Single mutations in a nanobody facing an ABC transporter domain

The target is an ABC transporter domain-containing protein, and the sequence used may be a single domain of it. Domains of this family bind and hydrolyze ATP to power transport across membranes. The binder is a nanobody, a single antibody domain that contacts its target mainly through three loops, CDR1 to CDR3. Residues are numbered sequentially along each chain as shown.

Target sequence: MAAEVLLEARGLSKEYSAGTRVVDDVSFTIARGETLGLVGESGSGKSTVARMLLRLIEPSAGSLQYNGIDLLAAGPLQLRSMRRRMQIVFQDPFAALNPRMRVREILAEPFRIHGESHSATEGRLAAMLHEVDLEPEALNRFPHEFSGGQRQRINIARALALKPEFVVLDEPVSALDVSVGAQVVNLLKELQRTYGLTYLFISHSMPLVRYLCDRVAVMRHGRIVEIGNCVEVCDSPTHEYTRGLIAATPEIPHSISPNPM

Starting binder sequence: QVQLQESGGGLVQAGGSLRLSCAASGRTSRVILIAWFRQTPGKEREFVAAIILDKGSTLYADSVKGRLTISRGNAKNTVSLQMNVLKPDDTAVYYCAAIERGNPGEFGYWGQGTQVTVSS

Predicted structure:
């Protein structure tokens, strides 16, 4: 049976007031339970695409359907429901984690924002940390008391608080050393299986994309230049830009493979 | 289905002790956390303590710090709440509740409760 389309973008474009077209006629689909990689050099438009999918930035043109609903025409009730179902994990967990908040406050924030503060009990927050391999003692600590990998685990736990269907992973391990980044990527794979998540994975690391993604879209200058099955694109790229990206990327360490032990 | 059953409640004088027990039965393999809550008439349920079953890690509400201890019981899938130096303010119906893996945002299973009454 054909995989169910969760998200469909058609001709998405974004222009800022200076007349710069940062995203230009971008089209793709993401199937439920799929991981789509989005790769390209800095400035290619990847993060702008991601933010448009979440309606954090309004598209200048194009259409966007989520679960069969036209997100750009959605009324206030539908949009509120969509924002619970879609989340983002940002590259810099320091920017995403308020340094003046304890972890308990950070993890409770989604419940507070959505009027569900009564649901943010200590036990629930401890269970959220357990799912990302952190101990409940972390609830009383501040972000600076954690490593970069641990802060990213906290950020992931927060993103999953309201049980979203779709998660954008915006360079989630780029600030981490290779071995720590591999552990976080393995966590993301397990969470995808456990929660039934659909991912958009933004990365400049072709080895990580090859490891995690089912399909990959390659972006340059605001356009998708190549999209397809991840292994085929990585092993037999059809576009010169894609070949350059692959050639610049070292091999994935053995420790990222599905069963390293 | 998971079923939870509390026991050990009763009447005690201030300064006394009680030991509550929560027994989990049914499909318990996916239960990751058991917690205690309490409720006095006219108020919302209040979190008391929780334990993560696989590692034994615990946490407590500030209102009960130093007086209550949650632990795994002798039998598998049993959790105990040792309550010491009890105060009249601890009078409540005590409930155990459980969270299962994949649903950490929800206490999906609750016991029927056991009454604890602390007299002056």

Every structure and every binding outcome described here is computed from predicted models; nothing has been measured.

The site on the target is built mostly from helices. Its center is apolar, with A126, A127, M128, A161, F111 and Y195, and charged or polar residues surround it: E122, E131, E135 and E137 are acidic, R124 and K163 are basic, and H130 and T194 add polar character. In the starting model, CDR3 of the binder covers much of this surface. Binder P104 sits against target A127, M128, E131 and Y195, while binder R101 and E106 form salt bridges with target E131 and K163. CDR1 contributes I32 and L33 near A127, and CDR2 reaches H130, E135 and P136. Each step below changes one binder residue and is compared with the reference, meaning the best design up to that point.

The first step is G105T, in CDR3. In the starting design G105 has no side chain to offer, and its only listed contact is a backbone hydrogen bond to target R124. For G105T, predicted binding improves greatly relative to the starting design, so the mutation is carried forward and the new reference contains T105. The backbone hydrogen bond to R124 remains, and the threonine side chain now rests against target F111, M128 and A161. A likely reason is that a small, partly apolar side chain adds contact with an apolar patch that glycine leaves uncovered.

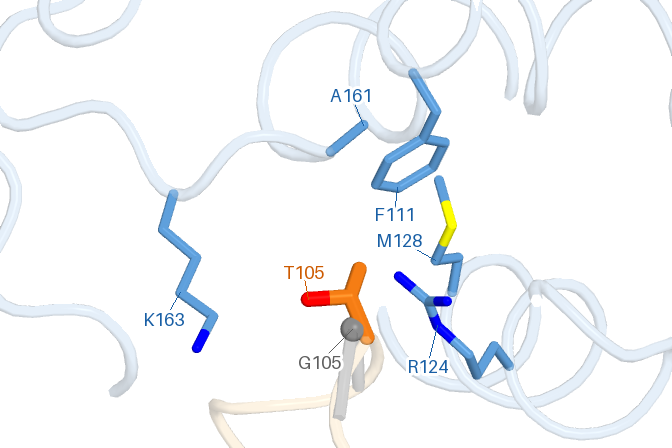
Close-up of G105T with target residues F111, R124, M128, A161 and K163; the old side chain is gray, the new one orange and the target's residues blue. Only one of the repeated predictions is pictured each time, with dashes for its possible hydrogen bonds; the text goes by what most predictions agree on, which may be fewer bonds.

The next step is L59V, in CDR2. In the reference, L59 lies against target E122, A126 and P136. The model output for L59V shows essentially unaltered predicted binding, and the reference keeps L59. The shorter valine holds on to P136 but no longer reaches E122 or A126, while binder F47 gains contact with target G123. The loss of one methylene group is probably small enough for this edge of the interface to absorb.

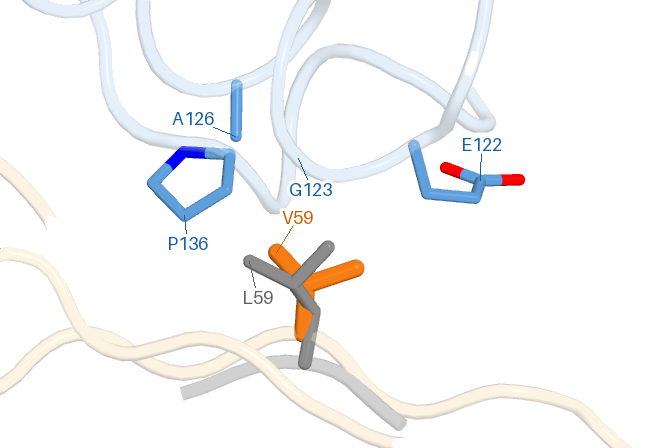
Close-up of L59V with target residues E122, G123, A126 and P136.

R101H follows, in CDR3. R101 forms a salt bridge with target E131 and also lies along T194. Once the R101H variant is adopted, the binder is expected to hold the target about as before, and the reference retains R101. H101 makes a hydrogen bond to E131 and still touches both E131 and T194. Histidine is polar and can carry a positive charge, which plausibly lets it stand in for arginine beside an acidic residue.

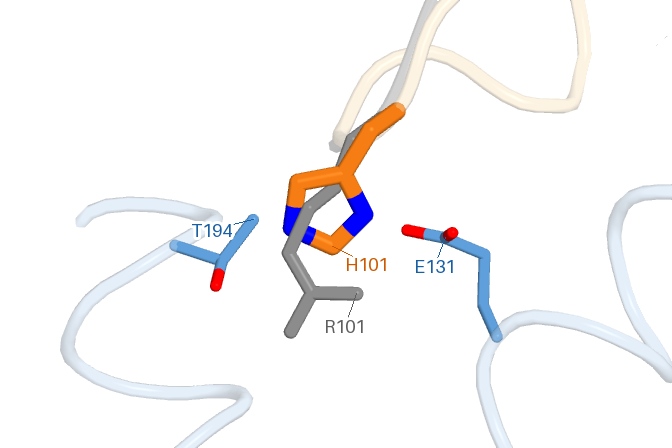
Close-up of R101H with target residues E131 and T194.

T105M returns to the position changed in the first step. T105 contacts target F111, M128 and A161 through its side chain and R124 through its backbone. Under T105M, the predicted interface becomes weaker, and T105 stays in the reference. M105 keeps the backbone hydrogen bond and the contacts with F111 and M128, adds one with R124, and loses A161. The longer, wholly apolar side chain may simply fit this spot less well than the compact threonine.

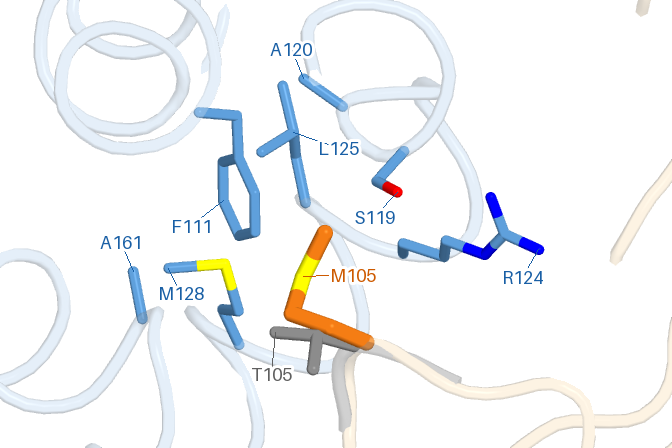
Close-up of T105M with target residues F111, S119, A120, R124, L125, M128 and A161.

G102A, also in CDR3, alters a glycine whose backbone forms a hydrogen bond to target E131. The G102A variant is predicted to bind the target much worse, and G102 is kept. The model no longer settles on a reliable placement of the binder, so there are no new contacts to interpret. One possible reason is that even a methyl group is too much at this position, where the backbone lies close to the target.

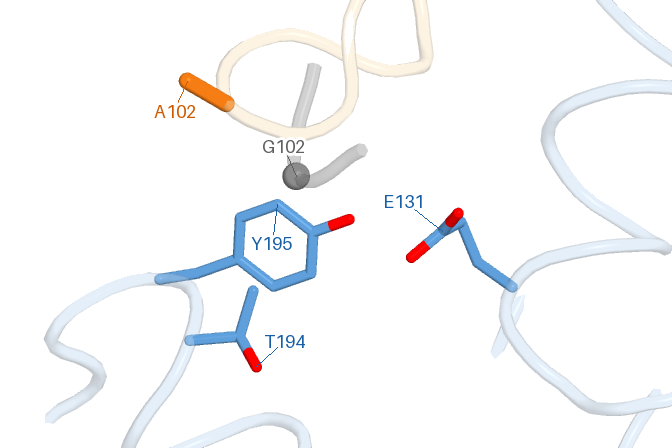
Close-up of G102A with target residues E131, T194 and Y195.

R101Y tests an aromatic residue where R101 pairs with target E131 and touches T194. For R101Y, predicted binding deteriorates sharply relative to the reference, which still carries R101. Here too the complex has no dependable modelled arrangement. Tyrosine is polar at its tip but lacks the positive charge of arginine, and that loss opposite a glutamate is a plausible cause; histidine, which can be charged, is tolerated at the same position.

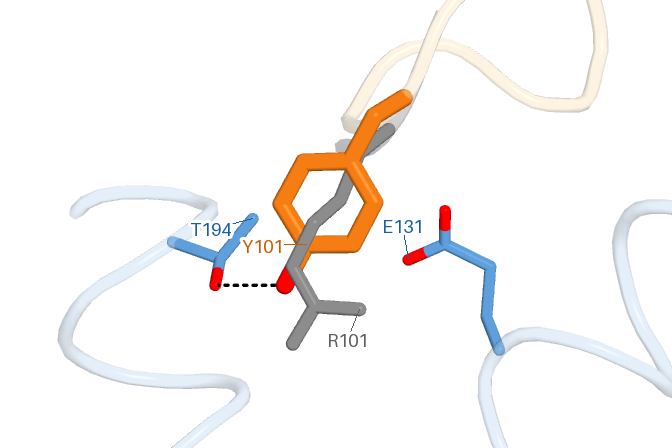
Close-up of R101Y with target residues E131 and T194.

I52L moves to CDR2, where I52 rests on target H130. The model output for I52L indicates no real change in predicted binding, and the reference keeps I52. L52 still lies on H130 and also reaches P136. The two side chains are equally large and equally apolar, which probably explains why the exchange matters little, and the extra contact brings no visible benefit.

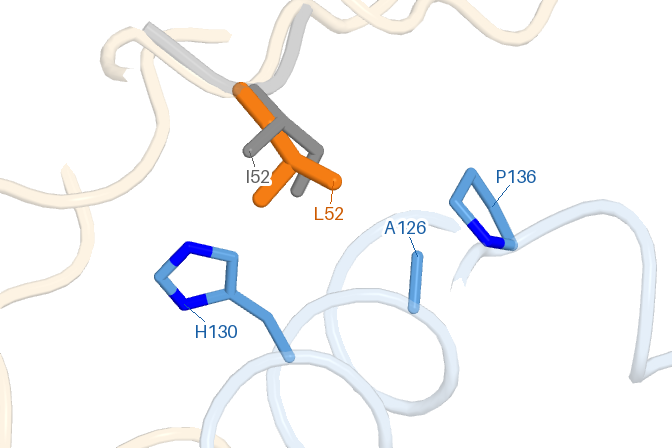
Close-up of I52L with target residues A126, H130 and P136.

F107H is at the end of CDR3, where F107 lies against target G123 and R124. Once F107H is adopted, the binder is predicted to hold the target far more loosely, and F107 remains in the reference. H107 leaves both residues and touches H118 instead. Other contacts go as well: binder L59 loses E122, the G102 backbone loses its hydrogen bond to E131, and N103 loses its hydrogen bond to K163, although L33 gains A126. Histidine is smaller and more polar than phenylalanine, so it may anchor this end of the loop poorly.

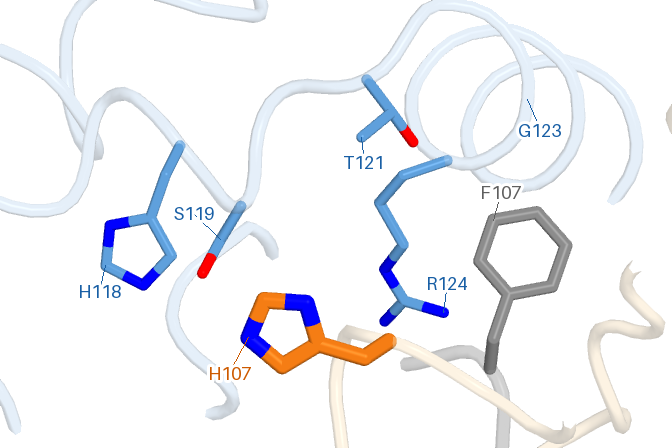
Close-up of F107H with target residues H118, S119, T121, G123 and R124.

I99L exchanges one apolar CDR3 side chain for another of the same size. I99 sits against target R124 and A127. Under I99L, the interface is expected to become much weaker, and I99 stays. L99 makes only marginal contact with G123, R124 and A127. Several neighbors gain contacts, with F47 reaching G123, I52 reaching P136 and the T105 side chain forming a hydrogen bond to the backbone of A161, yet these do not compensate in the prediction. Since size and polarity match, the different branching of the side chain is the likeliest cause.

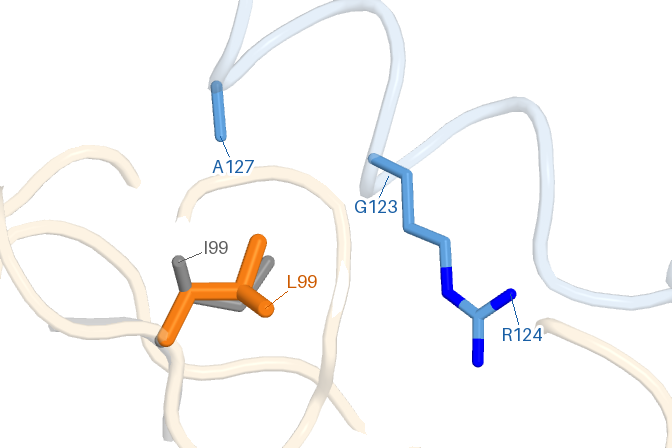
Close-up of I99L with target residues G123, R124 and A127.

G102S revisits the glycine whose backbone bonds to target E131, this time with a small polar side chain. The G102S variant is predicted to bind much worse than the reference, and G102 is retained. As with alanine, no trustworthy placement of the complex emerges. The shared feature of the two replacements is the presence of a side chain, which points to a lack of room, though without a reliable model this stays an inference.

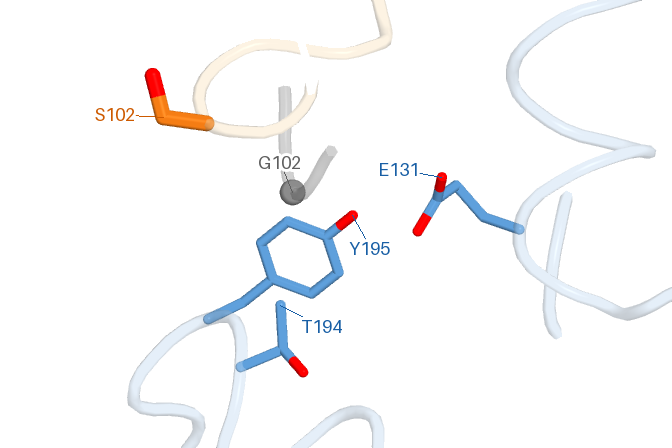
Close-up of G102S with target residues E131, T194 and Y195.

T105Y puts a large aromatic residue at position 105, where T105 touches target F111, M128 and A161 and its backbone bonds to R124. For T105Y, predicted binding falls far below that of the reference, which keeps T105. Y105 preserves the backbone hydrogen bond and lies on R124 and M128, but F111 and A161 are lost. Nearby, I32 loses E131, G102 loses its backbone hydrogen bond to E131, and P104 loses M128. Tyrosine is probably too bulky here and seems to disturb the rest of the loop.

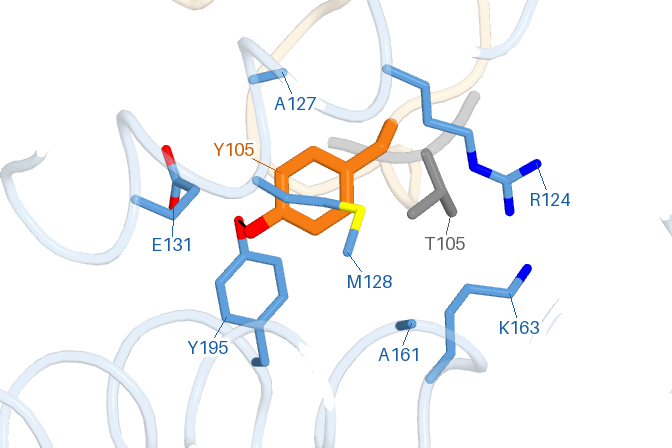
Close-up of T105Y with target residues R124, A127, M128, E131, A161, K163 and Y195.

P104Y changes the CDR3 proline that covers target A127, M128, E131 and Y195. The model output for P104Y shows severely impaired predicted binding, and P104 stays in place. Y104 keeps all of those contacts and adds L160, including a hydrogen bond from its side chain to the L160 backbone. Even so, I32 loses E131, the G102 backbone loses its bond to E131, and T105 loses F111. The larger side chain appears to gain contact locally at its neighbors' expense.

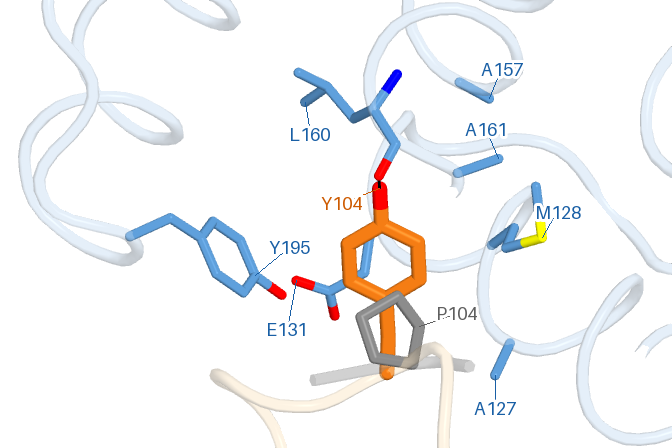
Close-up of P104Y with target residues A127, M128, E131, A157, L160, A161 and Y195.

D54Y is in CDR2, where D54 forms a hydrogen bond to target H130. Once D54Y is adopted, the binder is predicted to bind the target more loosely, and D54 is kept. Y54 has no lasting contact with the target. Losing a small acidic side chain next to a histidine that may carry positive charge is a reasonable explanation.

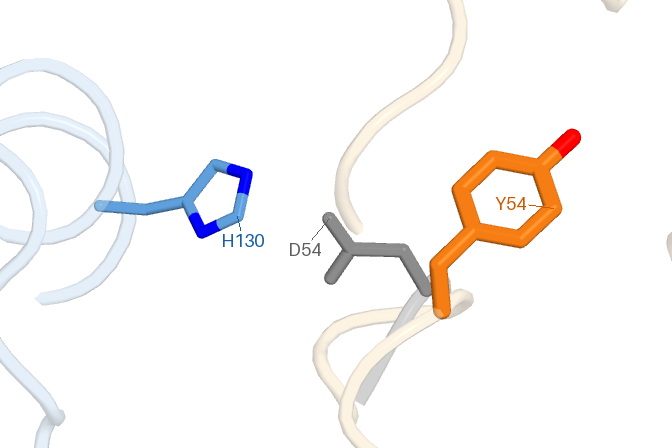
Close-up of D54Y with target residue H130.

F107T places a short polar side chain where F107 lies on target G123 and R124. Under F107T, the predicted interface becomes much weaker, and F107 remains in the reference. T107 makes no stable contact with the target. I99 loses R124, P104 loses A127 and the G102 backbone loses E131, while E106 comes near target E116, which has the same charge. I52 and K55 pick up contacts with P136 and H130, respectively. Threonine probably lacks the size to hold this position.

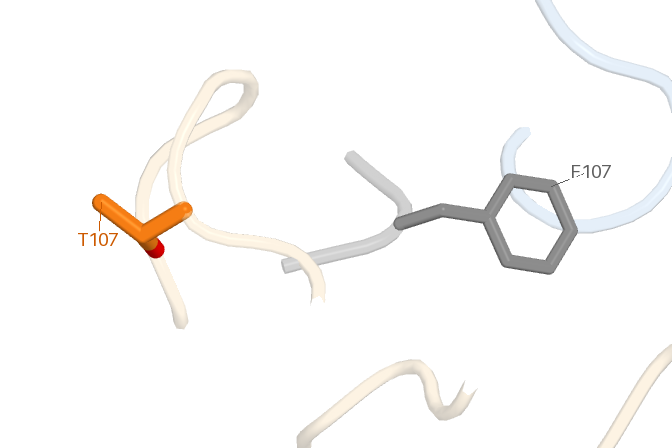
Close-up of F107T, with the old binder laid onto the new pose; no target residue is close enough to be drawn.

L33T turns to CDR1, where L33 rests on target G123. The L33T variant is predicted to bind the target much worse, and L33 stays. The model gives no reliable placement for the complex, so the effect cannot be traced through contacts. The replacement is smaller and more polar, which may suit this largely apolar part of the interface poorly.

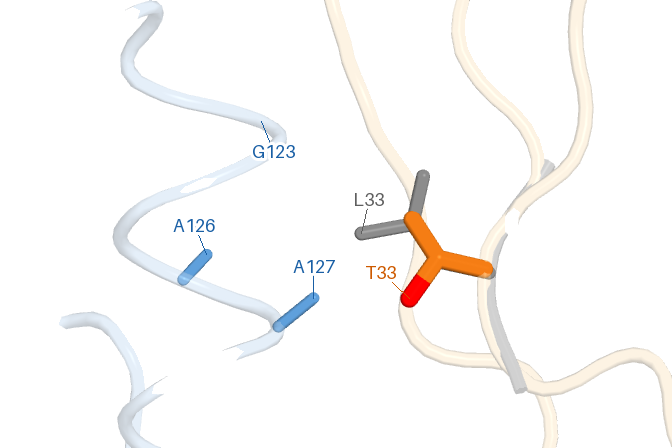
Close-up of L33T with target residues G123, A126 and A127.

F107Y keeps an aromatic ring at position 107 and adds a hydroxyl group; F107 touches target G123 and R124. For F107Y, predicted binding improves relative to the reference, so the mutation is carried forward and the new reference contains both T105 and Y107. The Y107 side chain forms a hydrogen bond to the backbone of E122 and still lies against R124, while the contact with G123 disappears and L59 loses E122. The likely benefit is that the ring's bulk is retained while a polar group finds a partner.

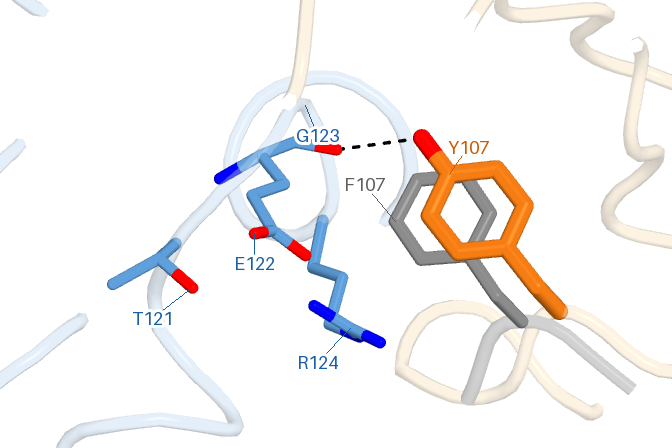
Close-up of F107Y with target residues T121, E122, G123 and R124.

I99A shortens the CDR3 isoleucine, which in this reference lies on target A127. The model output for I99A shows strongly impaired predicted binding, and I99 is retained. No confident arrangement of the complex remains to examine. Alanine offers much less apolar surface, which is a plausible reason for the loss.

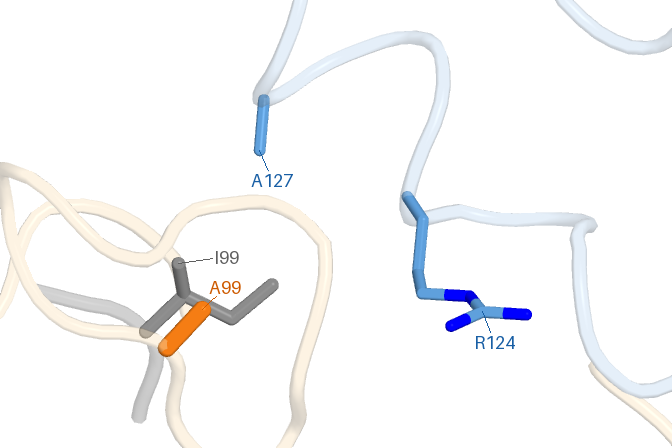
Close-up of I99A with target residues R124 and A127.

The best design overall is therefore the starting nanobody with G105T and F107Y, and it is predicted to bind far better than the starting design.

Final binder sequence: QVQLQESGGGLVQAGGSLRLSCAASGRTSRVILIAWFRQTPGKEREFVAAIILDKGSTLYADSVKGRLTISRGNAKNTVSLQMNVLKPDDTAVYYCAAIERGNPTEYGYWGQGTQVTVSS

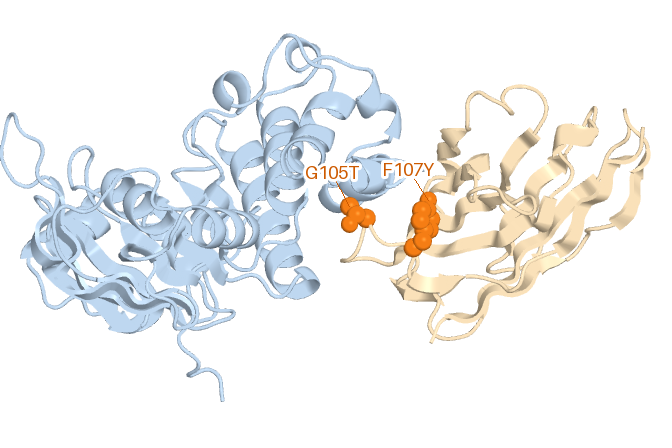
The whole final complex, with the target in pale blue, the binder in pale orange and the side chains that differ from the start as orange spheres.

Taken together, the predictions favor a binder whose CDR3 fits closely over the apolar center of the site and meets the charges around it. Position 105 wants a small side chain with some apolar character: threonine is favored over glycine, methionine and, most clearly, tyrosine. Position 107 wants an aromatic ring, preferably one with a hydroxyl group that can reach the backbone of target E122; histidine and threonine both fare badly there. Position 99 wants isoleucine in particular, since both leucine and alanine are predicted to be costly. Position 102 is best left as glycine, and position 104 as proline, at least in preference to tyrosine.

Around the center, target E131 favors a partner that is or can be positively charged, so arginine and histidine serve at position 101 while tyrosine does not. Target H130 favors aspartate over tyrosine at position 54. Leucine at position 33 is favored over threonine, although the contacts leave the reason open. The outer CDR2 positions are more forgiving, with valine at 59 and leucine at 52 making little difference. In the final model, E106 pairs with target K163 and N103 bonds to it, but neither residue was varied, so their importance is untested. What to avoid, on these predictions, is bulk at positions 102, 104 and 105, and the loss of apolar or aromatic surface at 99 and 107. New contacts at one residue are also a poor guide on their own, because P104Y and I99L both gain some and are still predicted to bind much worse.